The target is a DUF7196 domain-containing protein.

Target sequence: MAGRRPCNCGGRSKQVVIGGELLGYYVDLPDGSRVPAVNIESPDDGEAPFMNALQARVVVTNNGGGTIRALKRPAPA

Starting minibinder sequence: SSWRPAVAMVEDEDGVLRDRPIDPEIAERLAPYVDEDNPMVVNGYEHGAVNFRLGDLPWVIIFERPKGAAQ

The predicted pose of the binder on its target:
């Protein structure tokens, strides 16, 4: 099974979303850093986002603040 | 189902997740869809998430149950 993607390749499209495919979640900390250190413009080049939004909530709690954001695949130009 | 809703969040137009009150009727309908294969364990509770759409906005409800309650 070479070249398998994480999506369902067998017949159904799962991705018609506003702003692109949901990849996961991250936290914008008040100091301007991101956890995980995602790359918004090129997600494949950054750290993987959290798969469960609870992981992001734990980061906010542990740091005493922050903003949870969805990471989405950038829309085609 | 043994899953109980713990948190509900909506993603606003800027992509920011914001806490919202849990609608118990919606939570009851969604609990069967919790993905039991990858629970996150915090303070002796397993947690799972269900994503859905309501009012044209993406939502997530995080469910919890005591660790070992999968029986």
């Amino acid at each position: 099974m070479a070249g398998r993607r994480p999506c369902n390749c067998g017949g159904r499209s799962k991705q018609v979303v506003i702003g692109g495919e949901l990849l996961g979640y991250y936290v914008d900390l008040p100091d301007g850093s991101r956890v995980p250190a995602v790359n918004i413009e090129s997600p494949d080049d950054g750290e993987a986002p959290f798969m469960n939004a609870l992981q992001a909530r734990v980061v906010v709690t542990n740091n005493g603040g922050g903003t949870i954001r969805a990471l989405k695949r950038p829309a085609p130009a | 189902s043994s899953w109980r809703p713990a948190v509900a969040m909506v993603e606003d137009e800027d992509g920011v997740l914001r806490d919202r009150p849990i609608d118990p009727e919606i939570a009851e309908r969604l609990a069967p869809y919790v993905d039991e294969d990858n629970p996150m364990v915090v303070n002796g509770y397993e947690h799972g998430a269900v994503n859905f759409r309501l009012g044209d906005l993406p939502w997530v409800i995080i469910f919890e149950r005591p660790k070992g309650a999968a029986q």

All structures and binding outcomes described here are computed, and none has been measured.

The L17->F variant probably binds less strongly than the starting design. On the binder's second strand, L17 rests against target Y25 and I68 and shares a backbone hydrogen bond with I68. With phenylalanine, the binder cannot be placed reliably on the target. The ring may be too bulky for a spot where the two backbones must come close, and L17 stays.

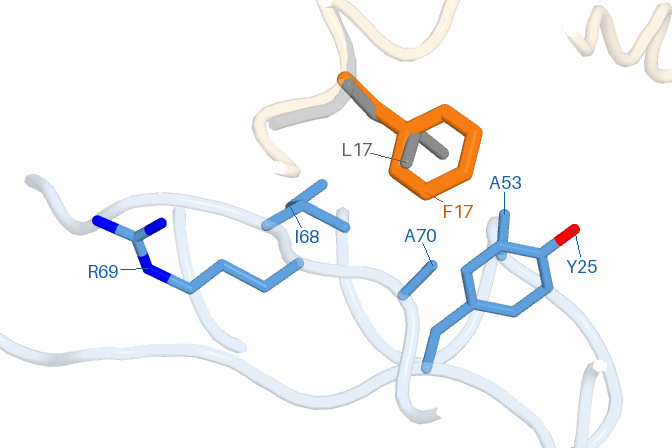
L17->F is laid onto the earlier pose, with the old side chain in gray, the new one in orange and target Y25, A53, I68, R69 and A70 in blue. In every panel, a dashed line is a polar contact in that particular model; only those that persist from model to model count as bonds in the text.

With M9->N, predicted binding goes down sharply. M9, on the binder's first strand, lies against R57 of the target helix, and the variant has no dependable modelled complex. Methionine can cover the hydrocarbon stem of an arginine, which the shorter, polar asparagine presumably cannot. The replacement is dropped.

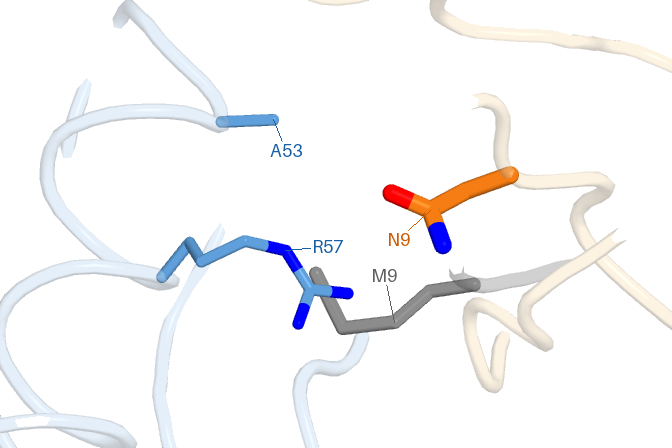
M9->N is shown beside target A53 and R57.

With V60->R, the modelled association with the target seems to deteriorate severely. V60, on the binder's fifth strand, only grazes target Y25 and A53, yet arginine here leaves the binding arrangement uncertain. A light contact need not mean spare room, and a long, charged side chain may crowd this surface. V60 stays.

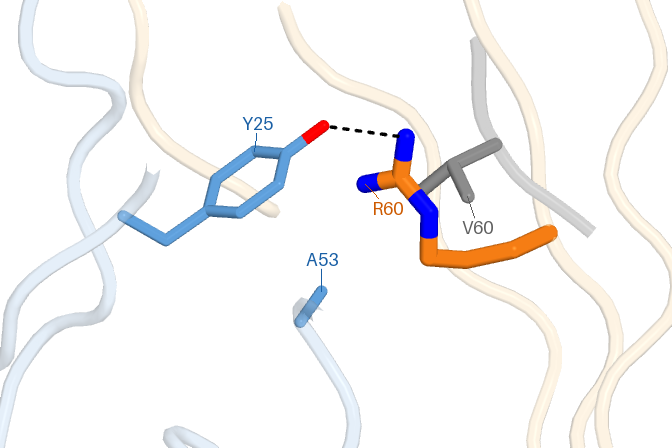
V60->R is shown with target Y25 and A53.

I62->V, placed in the working design, shifts predicted binding unfavorably. I62 reaches from the binder's fifth strand to A53 and L54 on the target helix. The variant gives no trustworthy structure to inspect, but valine is one carbon smaller and probably fills this hydrophobic contact less well. I62 is kept.

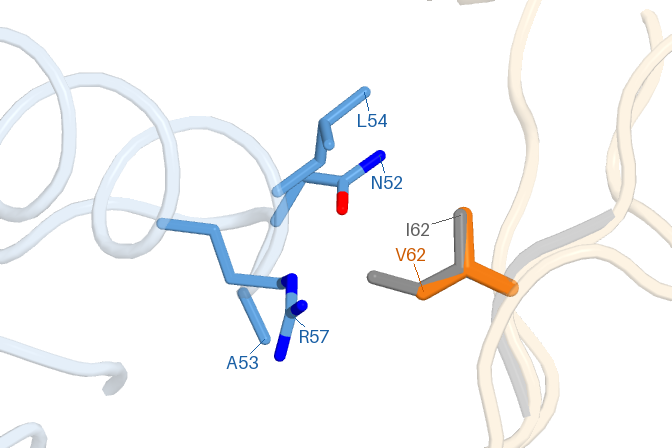
I62->V is laid onto the earlier pose near target N52, A53, L54 and R57.

M40->K seems to diminish predicted affinity. M40, on the binder's third strand, sits against target L54 and Q55, and the lysine variant has no well-defined placement. Lysine is similarly long and flexible, so the likely trouble is its charge beside the target's leucine. The working design keeps M40.

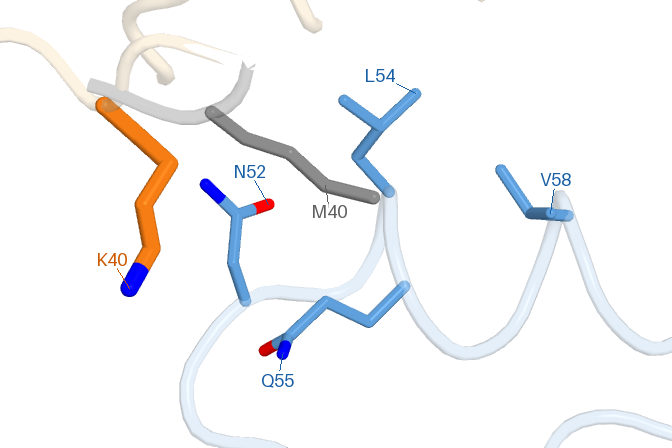
M40->K is shown with target N52, L54, Q55 and V58.

The I62->F variant is predicted to bind about as strongly as the working design. Phenylalanine keeps the contacts with target A53 and L54 and also reaches R57. The binder shifts, so that its V60 settles against target A53 while its M9 leaves target R57. These changes may cancel, and the replacement is not carried forward.

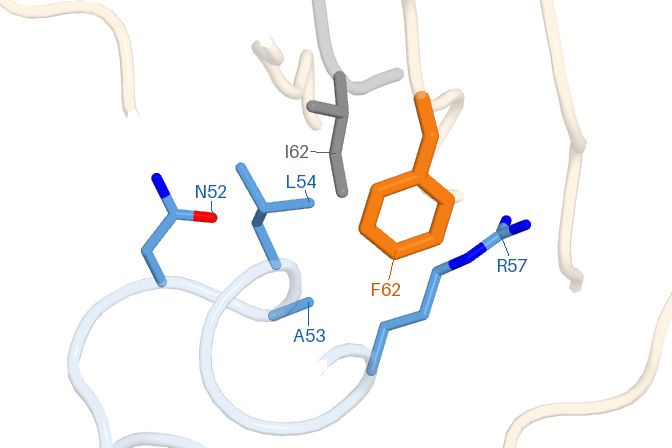
I62->F is shown with target N52, A53, L54 and R57.

With R53->D, predicted binding goes up. R53, on the binder's fourth strand, has no steady partner, whereas D53 touches target G3 and forms a backbone hydrogen bond with target R4. In the shifted pose, binder Y33 meets target P6 and hydrogen bonds with N8, although binder R29 comes near the like-charged target R4. This end of the target is rich in arginine, so removing a positive charge plausibly eases its approach. R53->D enters the working design.

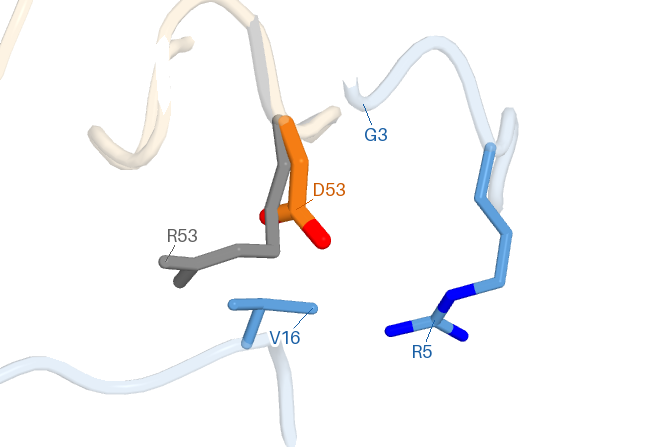
R53->D is shown near target G3, R5 and V16, with the old binder laid onto the new pose.

With N51->Y, the computed association seems to hold. N51, on the binder's fourth strand, pairs its backbone with target C7, touches C9 and hydrogen bonds to Y25. Tyrosine instead lies against target V17, L22 and Y25. As the pose moves, binder H47 and V60 engage target N52 and Y25, respectively, while binder G15 and V16 release target A70 and R69. This looks like an even trade, and N51 stays.

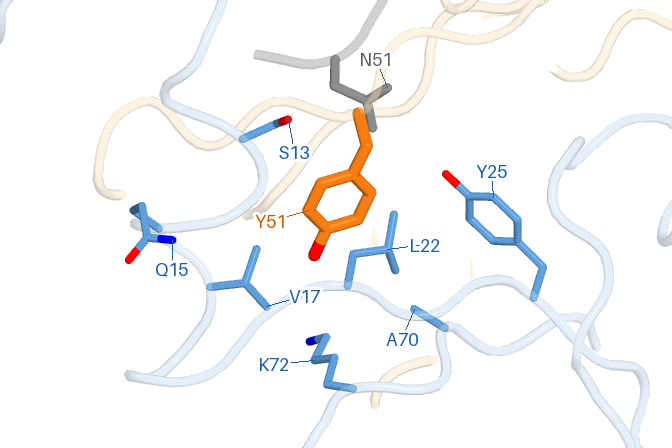
N51->Y is shown among target residues including Q15, V17, L22 and Y25.

D53->M leaves predicted binding about where it is. The contacts with target G3 and R4 give way to a faint touch on R5. The pose shifts, and binder L30 and Y33 leave target P6, but binder R29 also escapes target R4. Since a neutral residue does about as well, the earlier gain probably owes more to removing arginine than to adding an acid. D53 is retained.

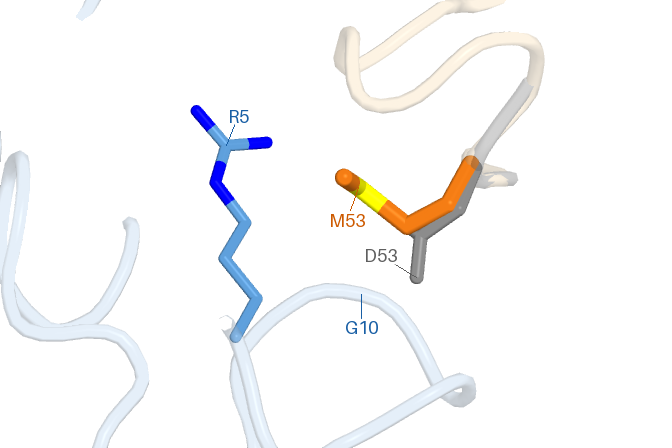
D53->M is shown near target R5 and G10, with the old binder laid onto the new pose.

L17->I seems to diminish computed affinity greatly. Leucine's packing with target Y25 and I68 and its backbone bond to I68 give way to an unresolved complex. Isoleucine is the same size but branches nearer the backbone. Together with the phenylalanine result, this suggests a site that selects for shape as well as hydrophobicity. L17 stays.

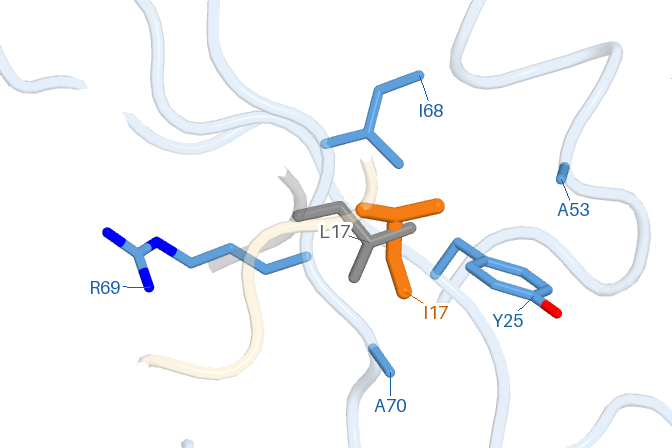
L17->I is shown with target Y25, A53, I68, R69 and A70.

The E11->K variant is expected to bind far less strongly. E11, on the binder's first strand, touches target A70 and forms a salt bridge with target K72. No reliable arrangement emerges for the variant, but reversing the charge would presumably turn that attraction into repulsion. E11 is kept.

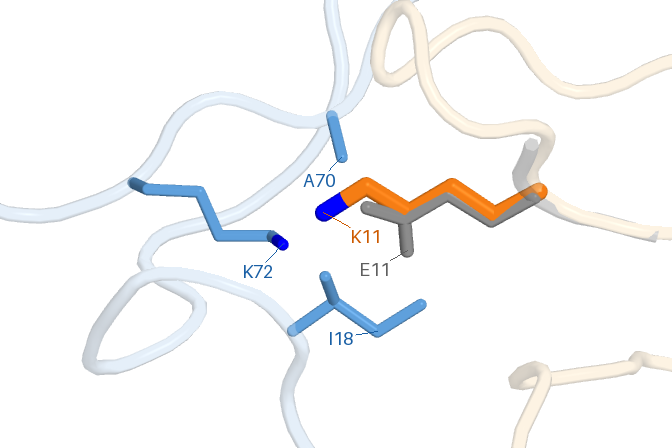
E11->K is laid onto the earlier pose beside target I18, A70 and K72.

With A49->S, computed binding goes up. A49, on the binder's fourth strand, only brushes target N8, G10 and N52, and serine has no steady target contact. Elsewhere, binder L17 takes over from binder V16 against target R69, binder G15 loses its bond to target A70, and binder R29 no longer sits near target R4. Less repulsion may help, but the contacts do not clearly explain the gain. A49->S joins the working design.

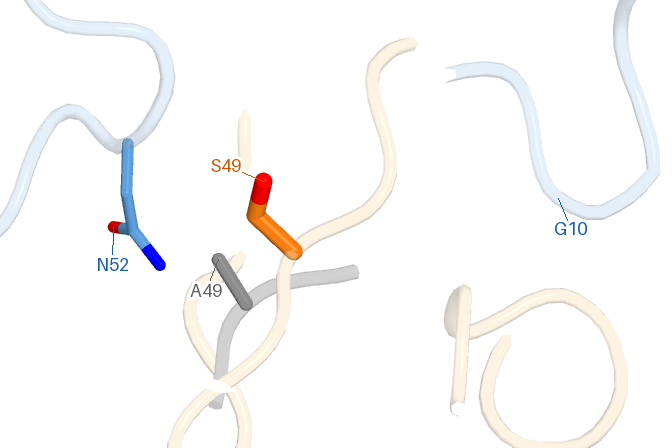
A49->S is shown with target G10 and N52.

With L57->I, the predicted association seems to deteriorate. L57, on the binder's fifth strand, skims target I18, and isoleucine makes no lasting contact. The pose shifts, restoring the bond between binder G15 and target A70 and passing target R69 from binder L17 back to V16. These small exchanges leave the cause unclear, and L57 stays.

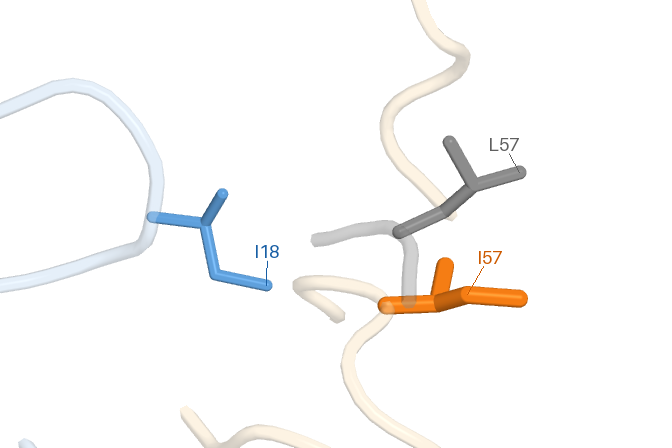
L57->I is shown beside target I18.

D19->M, placed in the working design, shifts modelled binding very unfavorably. D19, on the binder's second strand, forms a salt bridge with target R57, which methionine hardly touches. The binder moves, and its L17 and M40 lose target R69 and N52, respectively. Its G15 regains the bond to target A70, apparently too little to offset the missing charge pair. D19 stays.

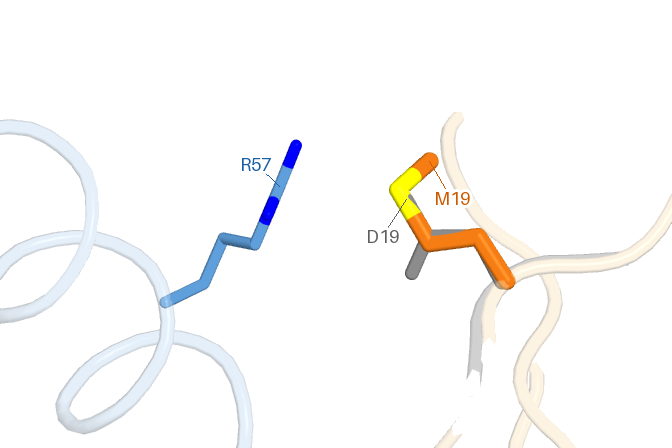
D19->M is shown beside target R57, with the old binder laid onto the new pose.

D19->N seems to diminish predicted affinity greatly as well. Asparagine has nearly the shape of aspartate but no charge, and the salt bridge with target R57 dwindles to a marginal contact, this time without a shift in pose. Both replacements point to the negative charge as the feature that matters, and D19 is kept.

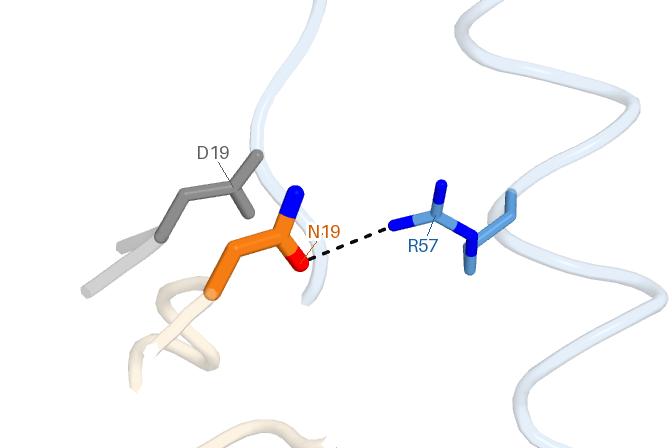
D19->N is shown beside target R57.

The H47->L variant is predicted to bind more strongly. From the binder's fourth strand, both side chains lie against target L54, but leucine is probably the better nonpolar partner. The pose adjusts so that binder M40 reaches target V58, binder M9 reaches target I68, and binder G15 bonds to target A70 again. Contacts from binder D14 and L17 to target R69, and from M40 to target N52, are lost. H47->L enters the working design.

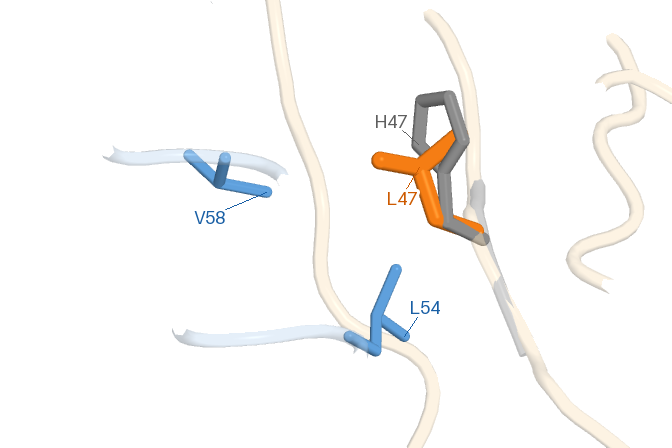
H47->L is shown near target L54 and V58, with the old binder laid onto the new pose.

With E25->A, predicted binding goes down. Neither side chain at this position in the binder's helix makes steady contact with the target. Even so, binder M9 loses target I68, and binder N51 loses both its backbone bond to target C7 and its contact with Q15. The effect appears indirect, perhaps through weaker long-range attraction to the positively charged target. E25 stays.

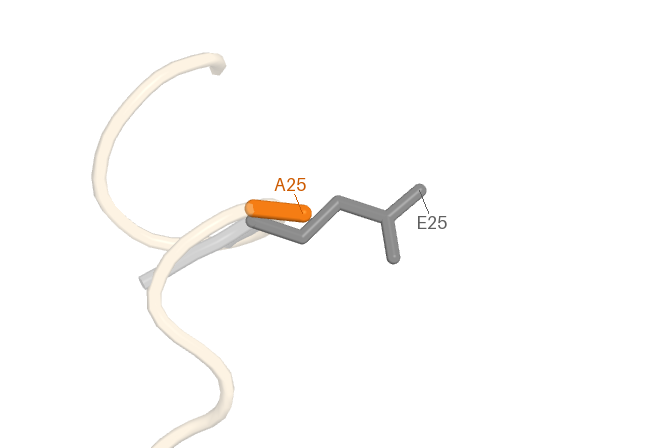
E25->A is shown with no target residue close enough to draw.

With Y33->H, the modelled association seems to hold. Y33, in the binder's helix, rests on target P6 and makes a backbone hydrogen bond with target N8. Histidine keeps neither contact, and binder N51 loses its bond to target C7. These loop contacts apparently contribute little, and the replacement is not adopted.

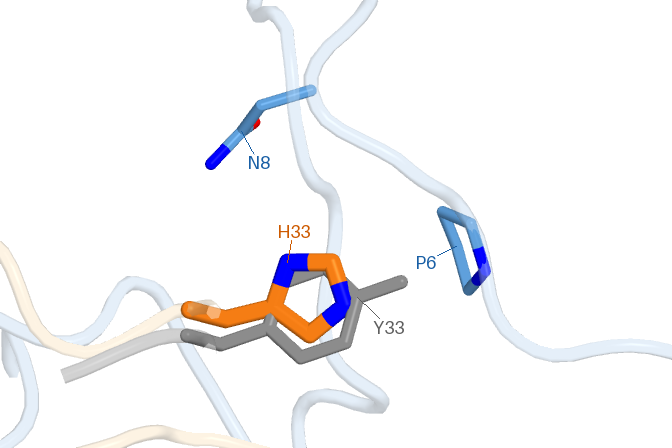
Y33->H is shown with target P6 and N8.

The best design overall is R53->D + A49->S + H47->L. It is predicted to bind far better than the start, and its interface is modelled with confidence.

Final sequence: SSWRPAVAMVEDEDGVLRDRPIDPEIAERLAPYVDEDNPMVVNGYELGSVNFDLGDLPWVIIFERPKGAAQ

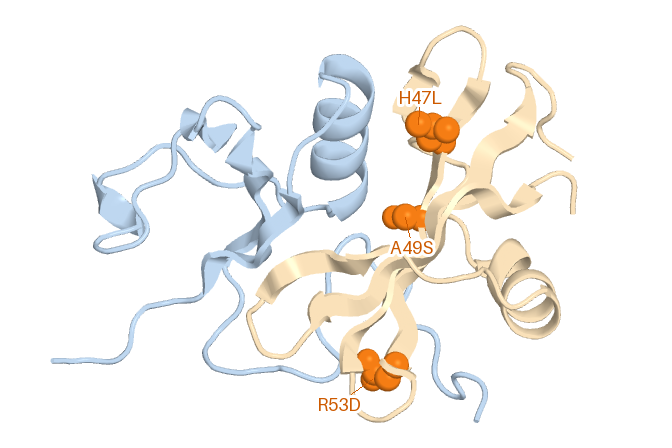
The final complex is shown with the target in pale blue, the binder in pale orange and the side chains that differ from the start as orange spheres.

The predictions favor a binder that pairs a strand with the target and supports it with acidic side chains. Binder G15 and L17 hydrogen bond to the backbone of target A70 and I68, and leucine suits position 17 better than phenylalanine or isoleucine. Binder E11 and D19 supply negative charges for target K72 and R57, and reversing the first or neutralizing the second carries a large predicted cost.

Against the target helix, the predictions favor nonpolar side chains: binder V7 and M9 at target R57, binder M40, L47 and I62 around target L54, and binder M40 and V42 at target V58. Binder position 62 tolerates phenylalanine but fares worse with valine. Asparagine at binder position 9, lysine at 40 and arginine at 60 are best avoided.

Contacts with the target's N-terminal loop appear more forgiving, since binder positions 33, 51 and 53 each accept another side chain, though aspartate or methionine is preferable to arginine at 53. The predictions also favor binder S49 and E25 over alanine and L57 over isoleucine, so a position with little direct contact is not necessarily free to change.